# Antibody Fv design against the CqsS sensor kinase

The target is the CAI-1 autoinducer sensor kinase/phosphatase CqsS from Anatilimnocola, possibly a single domain of it.

Target sequence: MSDTFESHTPLRILVVEDNKDAADSLAMLLRIQCAHTVDVAYTGLQALQVANVRRPDVILLDLGLPIMNGYQVAEAVRAMPDAEEIVIIAITGHSQPEAVDASAAAGIDLHLAKPVDIRHLLSYLSGSGLS

Starting Fv, numbered sequentially along each chain: VH: QVQLVQSGAEVKKPGASVKVSCKASGYPSLTNLANWVRQAPGQGLEWMGWINTKTGKTNYAQKVQGRVTMTADTSTSTAYMDLRSLRSDDTAVYYCARKVFIESGGQLSSEEVWGQGTTVTVSS VL: DIVMTQTPLSLSVTPGQPASISCKSSQSVVASDGYSRLYWYLQKPGQPPQLLIYEVSNRASGVPDRFSGSGSGTDFTLKISRVEAEDVGIYYCMQKLHNPYTFGQGTKVEIK

In silico complex, binder last:
Amino acid sequence: MSDTFESHTPLRILVVEDNKDAADSLAMLLRIQCAHTVDVAYTGLQALQVANVRRPDVILLDLGLPIMNGYQVAEAVRAMPDAEEIVIIAITGHSQPEAVDASAAAGIDLHLAKPVDIRHLLSYLSGSGLS
Amino acid sequence: QVQLVQSGAEVKKPGASVKVSCKASGYPSLTNLANWVRQAPGQGLEWMGWINTKTGKTNYAQKVQGRVTMTADTSTSTAYMDLRSLRSDDTAVYYCARKVFIESGGQLSSEEVWGQGTTVTVSS
Amino acid sequence: DIVMTQTPLSLSVTPGQPASISCKSSQSVVASDGYSRLYWYLQKPGQPPQLLIYEVSNRASGVPDRFSGSGSGTDFTLKISRVEAEDVGIYYCMQKLHNPYTFGQGTKVEIK
């Protein structure tokens, strides 16, 4: 019936989180669940460096990064060539208020609360759990 | 699965405008960009531009700059392409294309989905 | 604009025989990450285009291994090791690095 090939491509994911254990644990879970490239950056500057060397499809971004905070990282990523298609998901702590306007201005597409539930993350990305 | 359903065929006179819609159906986890590509009869593919459907930011091909406006309505998951001051060489099939995230076999991936195309005919 | 030049523009192939399509870009399509933003699409009769190969040589999921892409810099090739009836259509290369994104002219593949 259908002669159409599937058009699926693997994802590249960048986790940006200054807590190394949290970052590494999330990256490990994503590698198991996604079976794709998952890079980790522990600082905002490292995030920009890694993104420039290996362009991600999705960035999971802690807003509360020291020195270069997550809003600044998002803005800098959006200034990169061919960066508009990158999906930036902010990850916030329970004690941090979400600032919808500041996130939108910085080019952040979505917010998730800590701790990150992998099942909910995959549902948001795939669209299956949005209702 | 996600389908992009476009509005129906249009016949226009030179100087008129046309607005083509592209609605995502299903349960979409759409990425930011909707791309518009056209194909004149018997000819190849020509990229017209993209819109970030979340922010409204656009990037148009210089050839159509000034005549095209792309918009989006997130509440209906619909992207629009409005082409004004139509000329006979704007006769083409107009496609929208988007990348979506999907989960298959327990793994996350992306899929490039194209609408069925909208034929726009510009004739005197 | 980056010009993408495909050769040949038409192929008529006996089933089971190989096919090769060249794509040359007028400028480098290598991004800052070292990857070339070079893609191959197939448009089957009466259908919209569909992605076959991303970033020069990687097959999209479900694309048969008889399709392969190669190349670097400005010179790229799509090969079909054994052409089958379902491979009929127009093949396009595309660059997605420089605005405007541009396609090659297309290569029509037919079965003899």

All structures and outcomes here are computed predictions, and none has been checked by experiment.

## CDR-H3 and the N-terminal strand

The first mutant is VH Ser110Lys in CDR-H3, where the serine hydrogen-bonds to target Thr9 and pairs with its backbone. It ranks better and becomes the reference. Lysine keeps the backbone pairing, reaches target Leu11 and forms a salt bridge with Asp57. Either length or charge could outweigh its closeness to the positive target Arg12.

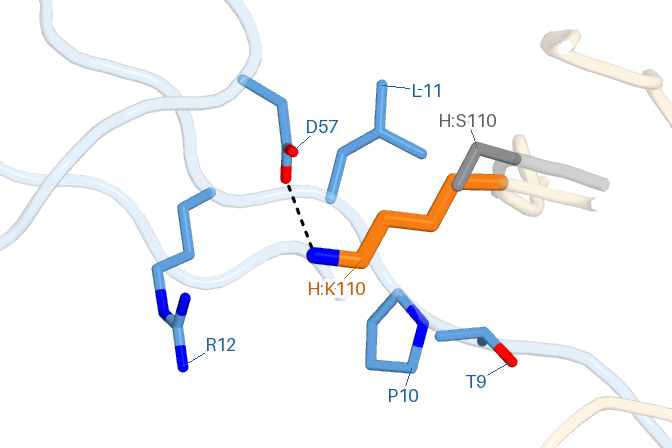
VH Ser110Lys near target Thr9, Leu11, Arg12 and Asp57, with the old side chain gray, the new one orange and target residues blue. Throughout, dashed lines are the polar contacts of just the one model drawn; the text counts only contacts that most of the models share.

## CDR-H1 and CDR-H2

VH Leu30Val is paired with VH Asn52Thr. Leu30 rests against target Val87, Leu125 and Leu130, while Asn52 hydrogen-bonds to target Glu84. The pair is predicted to be harmful. The shorter valine reaches only Val87, and threonine touches Glu84 without the hydrogen bond, so either loss could be responsible.

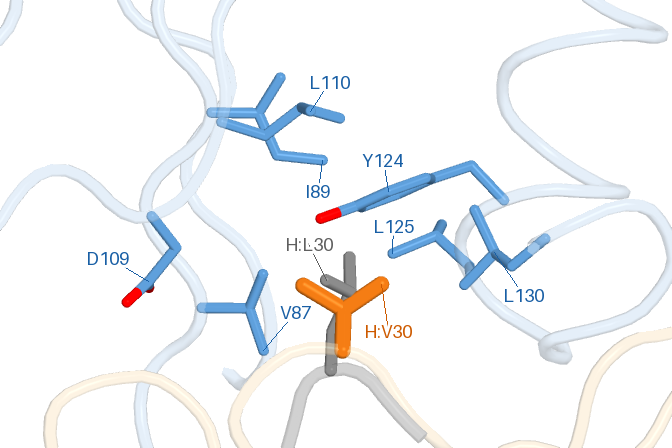
VH Leu30Val beside target Val87, Leu125 and Leu130.

## Along the CDR-H3 loop

The next mutant combines VH Ile102Gly and VH Glu111Lys. Ile102 has no persistent target contact, and Glu111 only grazes target His8. The ranking is essentially unchanged, and neither mutation is kept. Glycine brushes target Ser126, lysine finds no stable partner, and the Fv shifts on the target, which makes the individual effects hard to read.

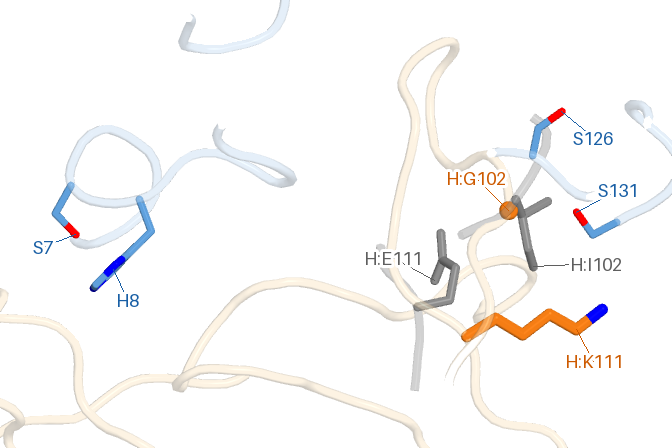
VH Ile102Gly and Glu111Lys with target Ser7, His8 and Ser126.

VH Ser109Tyr replaces a serine that touches target His8 and hydrogen-bonds to the Thr9 backbone. It is predicted to be harmless, and the reference stands. The ring lies along target His8, Thr9 and Pro10, perhaps making up in surface contact for the lost hydrogen bond.

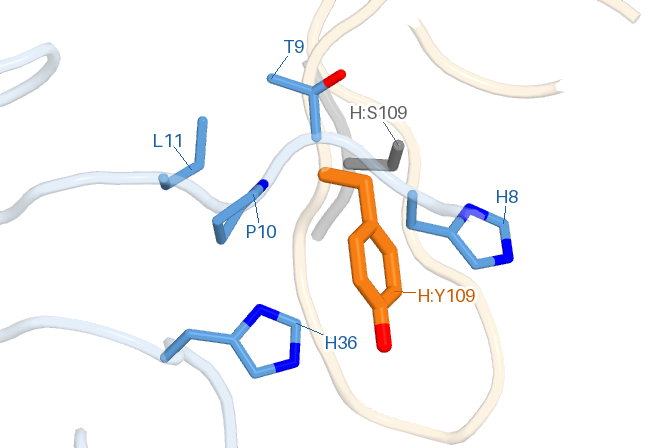
VH Ser109Tyr alongside target His8, Thr9 and Pro10.

VH Phe101Leu comes with VL Tyr101Asn in CDR-L3. The phenylalanine sits among target Leu11, Asp57, Val58, Val87 and Leu125, whereas the tyrosine just skims target Asp82. Predicted affinity falls. Leucine retains only Leu125, and asparagine makes no lasting contact. An underfilled hydrophobic pocket is the likely cause, though the VL mutation may contribute.

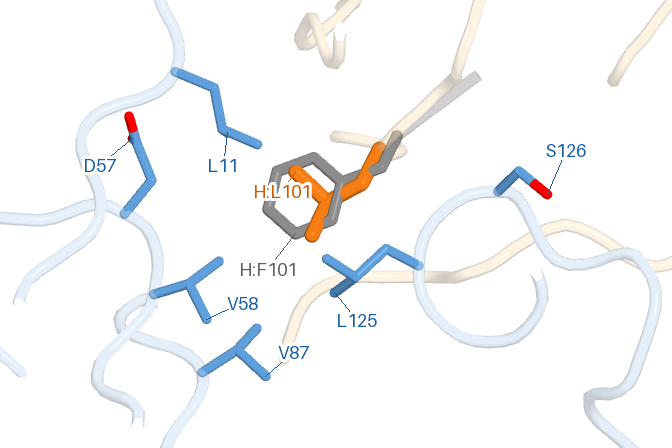
VH Phe101Leu among target Leu11, Val58, Val87 and Leu125.

VH Leu108Phe enlarges a side chain that contacts target Leu11, His36, Leu122 and Leu125. This is computed to be unfavorable. Phenylalanine keeps those partners and adds target Ser126 and a backbone hydrogen bond with Cys34, but VH Gln107 and Ser109 lose hold of target His8. The bulkier ring may displace the loop, although the contacts offer no clear explanation.

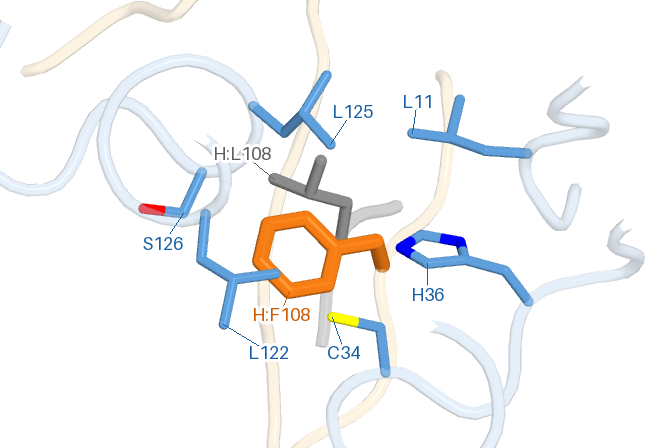
VH Leu108Phe with target Leu11, Cys34, His36, Leu122 and Leu125.

## CDR-H2 at target Glu84

In VH Trp50His, the original indole lies against target Glu84. The mutant ranks far worse. Histidine makes no sustained target contact, and the salt bridges from VH Lys54 to target Asp109 and VH Lys99 to target Asp57 disappear. The large ring probably both supports Glu84 and helps position the surrounding loops.

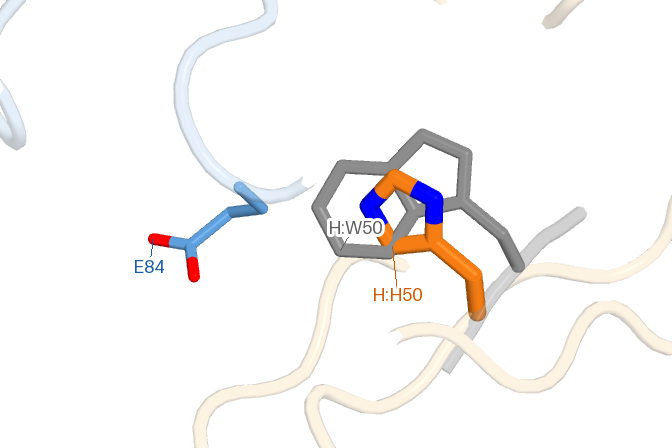
VH Trp50His next to target Glu84.

## CDR-H3 and the hydrophobic patch

VH Glu103Tyr exchanges an acidic residue that touches target Leu122. The mutation is predicted to be advantageous and is carried forward. Tyrosine contacts target Cys34, Leu122 and Leu130 and hydrogen-bonds to the Gln33 backbone. A ring with a polar tip plausibly suits this largely nonpolar surface better than a carboxylate does.

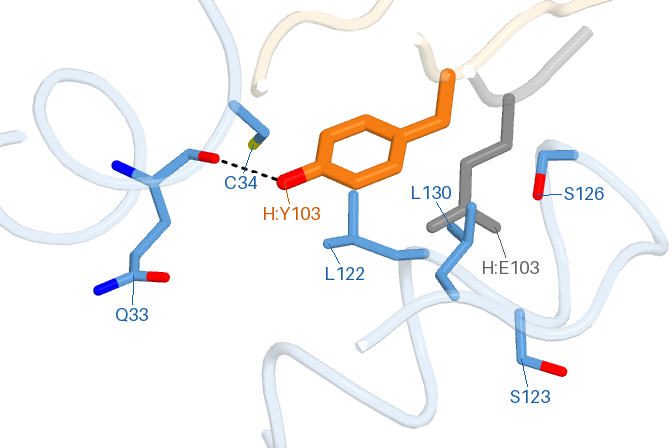
VH Glu103Tyr near target Gln33, Cys34, Leu122 and Leu130.

VH Phe101Tyr is combined with VL Ser32Leu in CDR-L1. Phe101 nestles against target Leu11, Val58, Val87 and Leu125, and Ser32 hydrogen-bonds to target Asn52. The combination ranks worse. Tyrosine gives up Val58 and Val87 and picks up target Ser126, as though its hydroxyl were unwelcome deep in the pocket. Leucine also forfeits the Asn52 hydrogen bond, so the cause remains ambiguous.

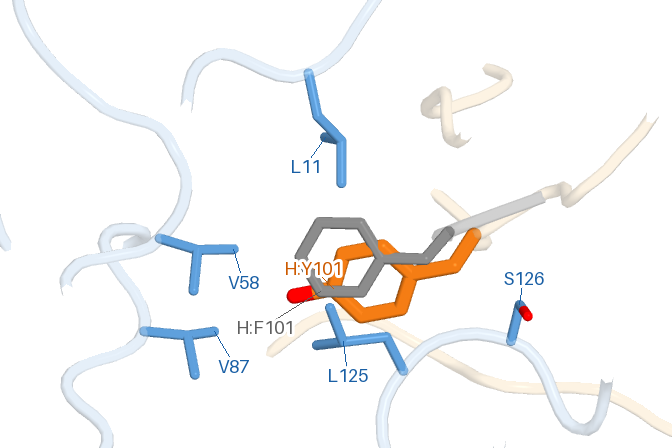
VH Phe101Tyr with target Leu11, Val58, Val87, Leu125 and Ser126.

VH Tyr103Ile removes the ring that spans target Cys34, Leu122 and Leu130 and bonds to the Gln33 backbone. It is predicted to be damaging, so tyrosine stays. Isoleucine touches only target Ser126. Hydrophobicity alone seems insufficient here without tyrosine's reach or hydroxyl.

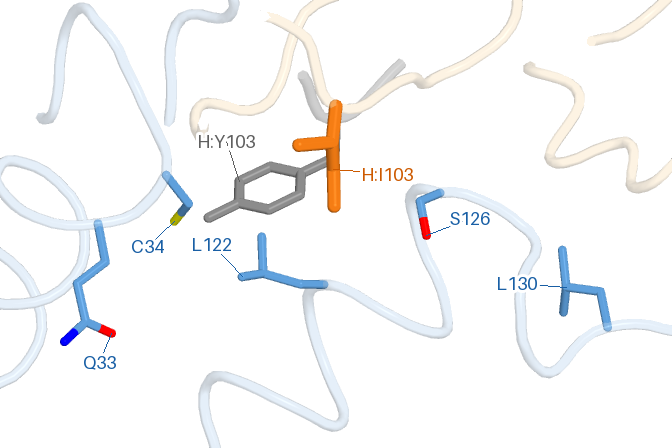
VH Tyr103Ile with target Gln33, Cys34, Leu122, Ser126 and Leu130.

## The acidic loop and the N-terminal strand

VH Asn32Arg in CDR-H1 is tried together with VH Ser109Tyr. Asn32 hydrogen-bonds to the backbone of target Glu84 and Ile86, and Ser109 now only skims target His8 through Leu11. Predicted affinity rises, and both mutations enter the reference.

Arginine keeps the Glu84 backbone bond and forms salt bridges with target Glu84 and Asp109, despite the nearby positive Arg78. Tyrosine leans on His8. Since Ser109Tyr alone was neutral, arginine is the likelier source of the gain, although that comparison used an earlier reference.

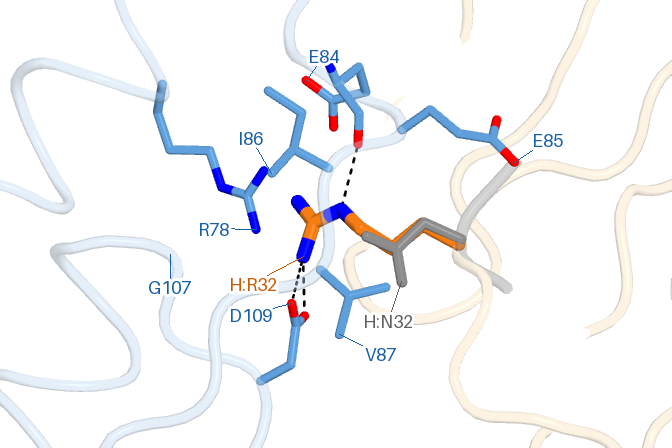
VH Asn32Arg among target Arg78, Glu84, Glu85 and Asp109.

VH Lys110Leu takes the charge from a residue that contacts target Thr9 and Leu11, forms a salt bridge with Asp57 and lies near Arg12. It is predicted to be tolerated, and lysine is retained. Leucine preserves the Thr9 backbone pairing and still touches Leu11 and Asp57. Lysine's advantage over serine may therefore owe more to size than charge, or relief from Arg12 repulsion may offset the lost salt bridge.

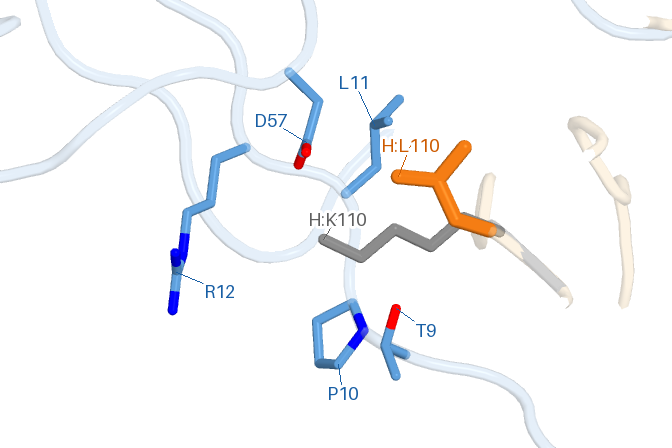
VH Lys110Leu near target Thr9, Leu11, Arg12 and Asp57.

## The VL side

VL Ser32Arg and VL Asp33Ala alter neighbors in CDR-L1. Ser32 is at this point in only glancing contact with target Asn52 and Arg55, and Asp33 rests against Arg55. The mutant ranks level with the reference and is not adopted. Arginine grazes Asn52 and alanine touches target Val53, suggesting a permissive edge of the interface.

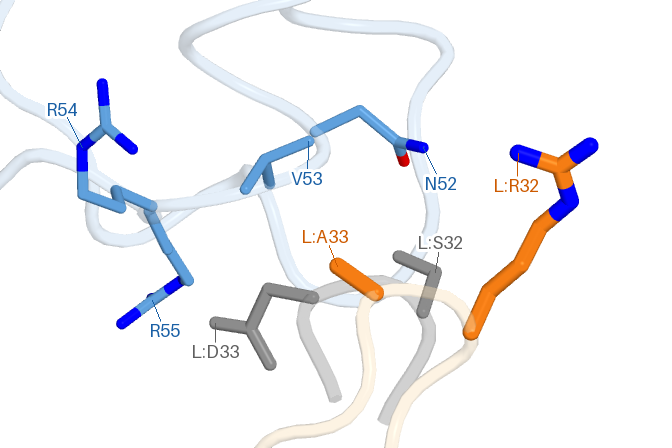
VL Ser32Arg and Asp33Ala facing target Asn52, Val53 and Arg55.

VL Tyr54Met changes a framework residue lying against target Thr9. The effect is computed to be neutral, and tyrosine remains. Methionine makes the same contact, so an aromatic ring appears unnecessary.

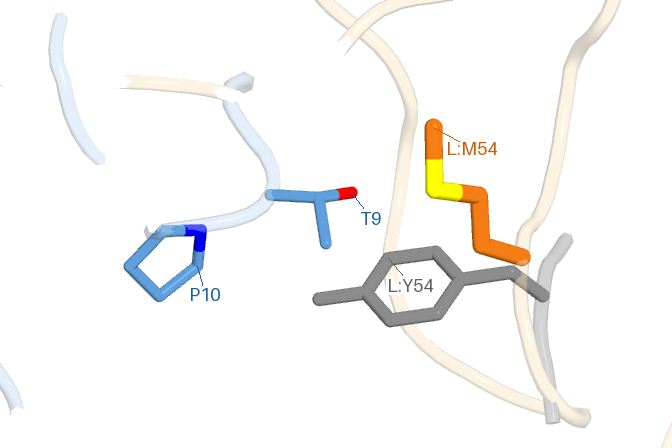
VL Tyr54Met beside target Thr9 and Pro10.

## The flanks of CDR-H3

VH Ile102Ser shrinks a side chain that only brushes target Ser126. It is predicted to be harmless, leaving the reference as it is. Serine has the same faint contact, and with the earlier glycine mutant this suggests that little depends on this side chain.

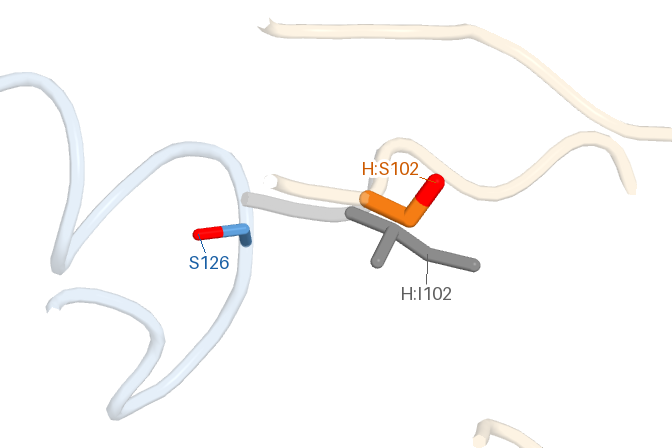
VH Ile102Ser near target Ser126.

VH Glu111Lys now appears alone, replacing a glutamate with no stable target contact. It is predicted to be helpful and joins the reference. Lysine contacts target His8, as does VH Ile102, while VH Gln107 meets target His36. No salt bridge accounts for the gain, though a positive charge may suit this generally acidic target. The earlier neutral result could reflect the accompanying Ile102Gly or the different reference.

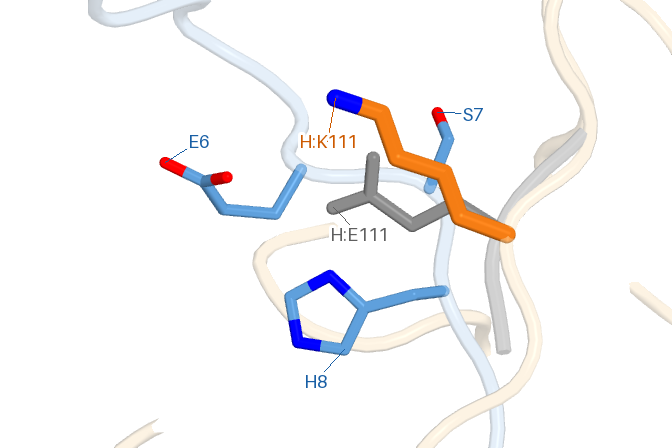
VH Glu111Lys with target Glu6, Ser7 and His8.

## The complex as a whole

The best design carries VH Asn32Arg, Glu103Tyr, Ser109Tyr, Ser110Lys and Glu111Lys, with VL unchanged. It ranks far better than the starting Fv, and its interface is predicted with confidence.

Final sequence: VH: QVQLVQSGAEVKKPGASVKVSCKASGYPSLTRLANWVRQAPGQGLEWMGWINTKTGKTNYAQKVQGRVTMTADTSTSTAYMDLRSLRSDDTAVYYCARKVFIYSGGQLYKKEVWGQGTTVTVSS VL: DIVMTQTPLSLSVTPGQPASISCKSSQSVVASDGYSRLYWYLQKPGQPPQLLIYEVSNRASGVPDRFSGSGSGTDFTLKISRVEAEDVGIYYCMQKLHNPYTFGQGTKVEIK

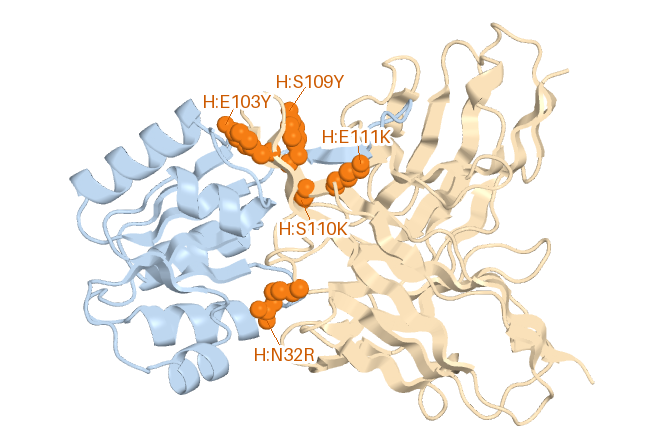
The final complex, with the target pale blue, the Fv pale orange and side chains that differ from the start as orange spheres.

## What CqsS wants from a binder

On the hydrophobic patch, the predictions favor phenylalanine at VH 101, reaching target Leu11, Val58, Val87 and Leu125, with leucine at VH 108 and tyrosine at VH 103. Around target Glu84 and Asp109, they favor tryptophan at VH 50 and probably arginine at VH 32. Along the N-terminal strand, they favor backbone pairing with target Thr9, a side chain larger than serine at VH 110, and lysine over glutamate at VH 111.

VH 102, VH 109, VL 33 and VL 54 appear to allow some variation. The VL framework's contacts with target Phe5 persist in the final model but were never probed.

The predictions argue most strongly against histidine at VH 50, and also against phenylalanine at VH 108 and glutamate or isoleucine at VH 103. Replacing VH Phe101, Leu30 or Asn52 looks risky as well, though that evidence comes only from double mutants.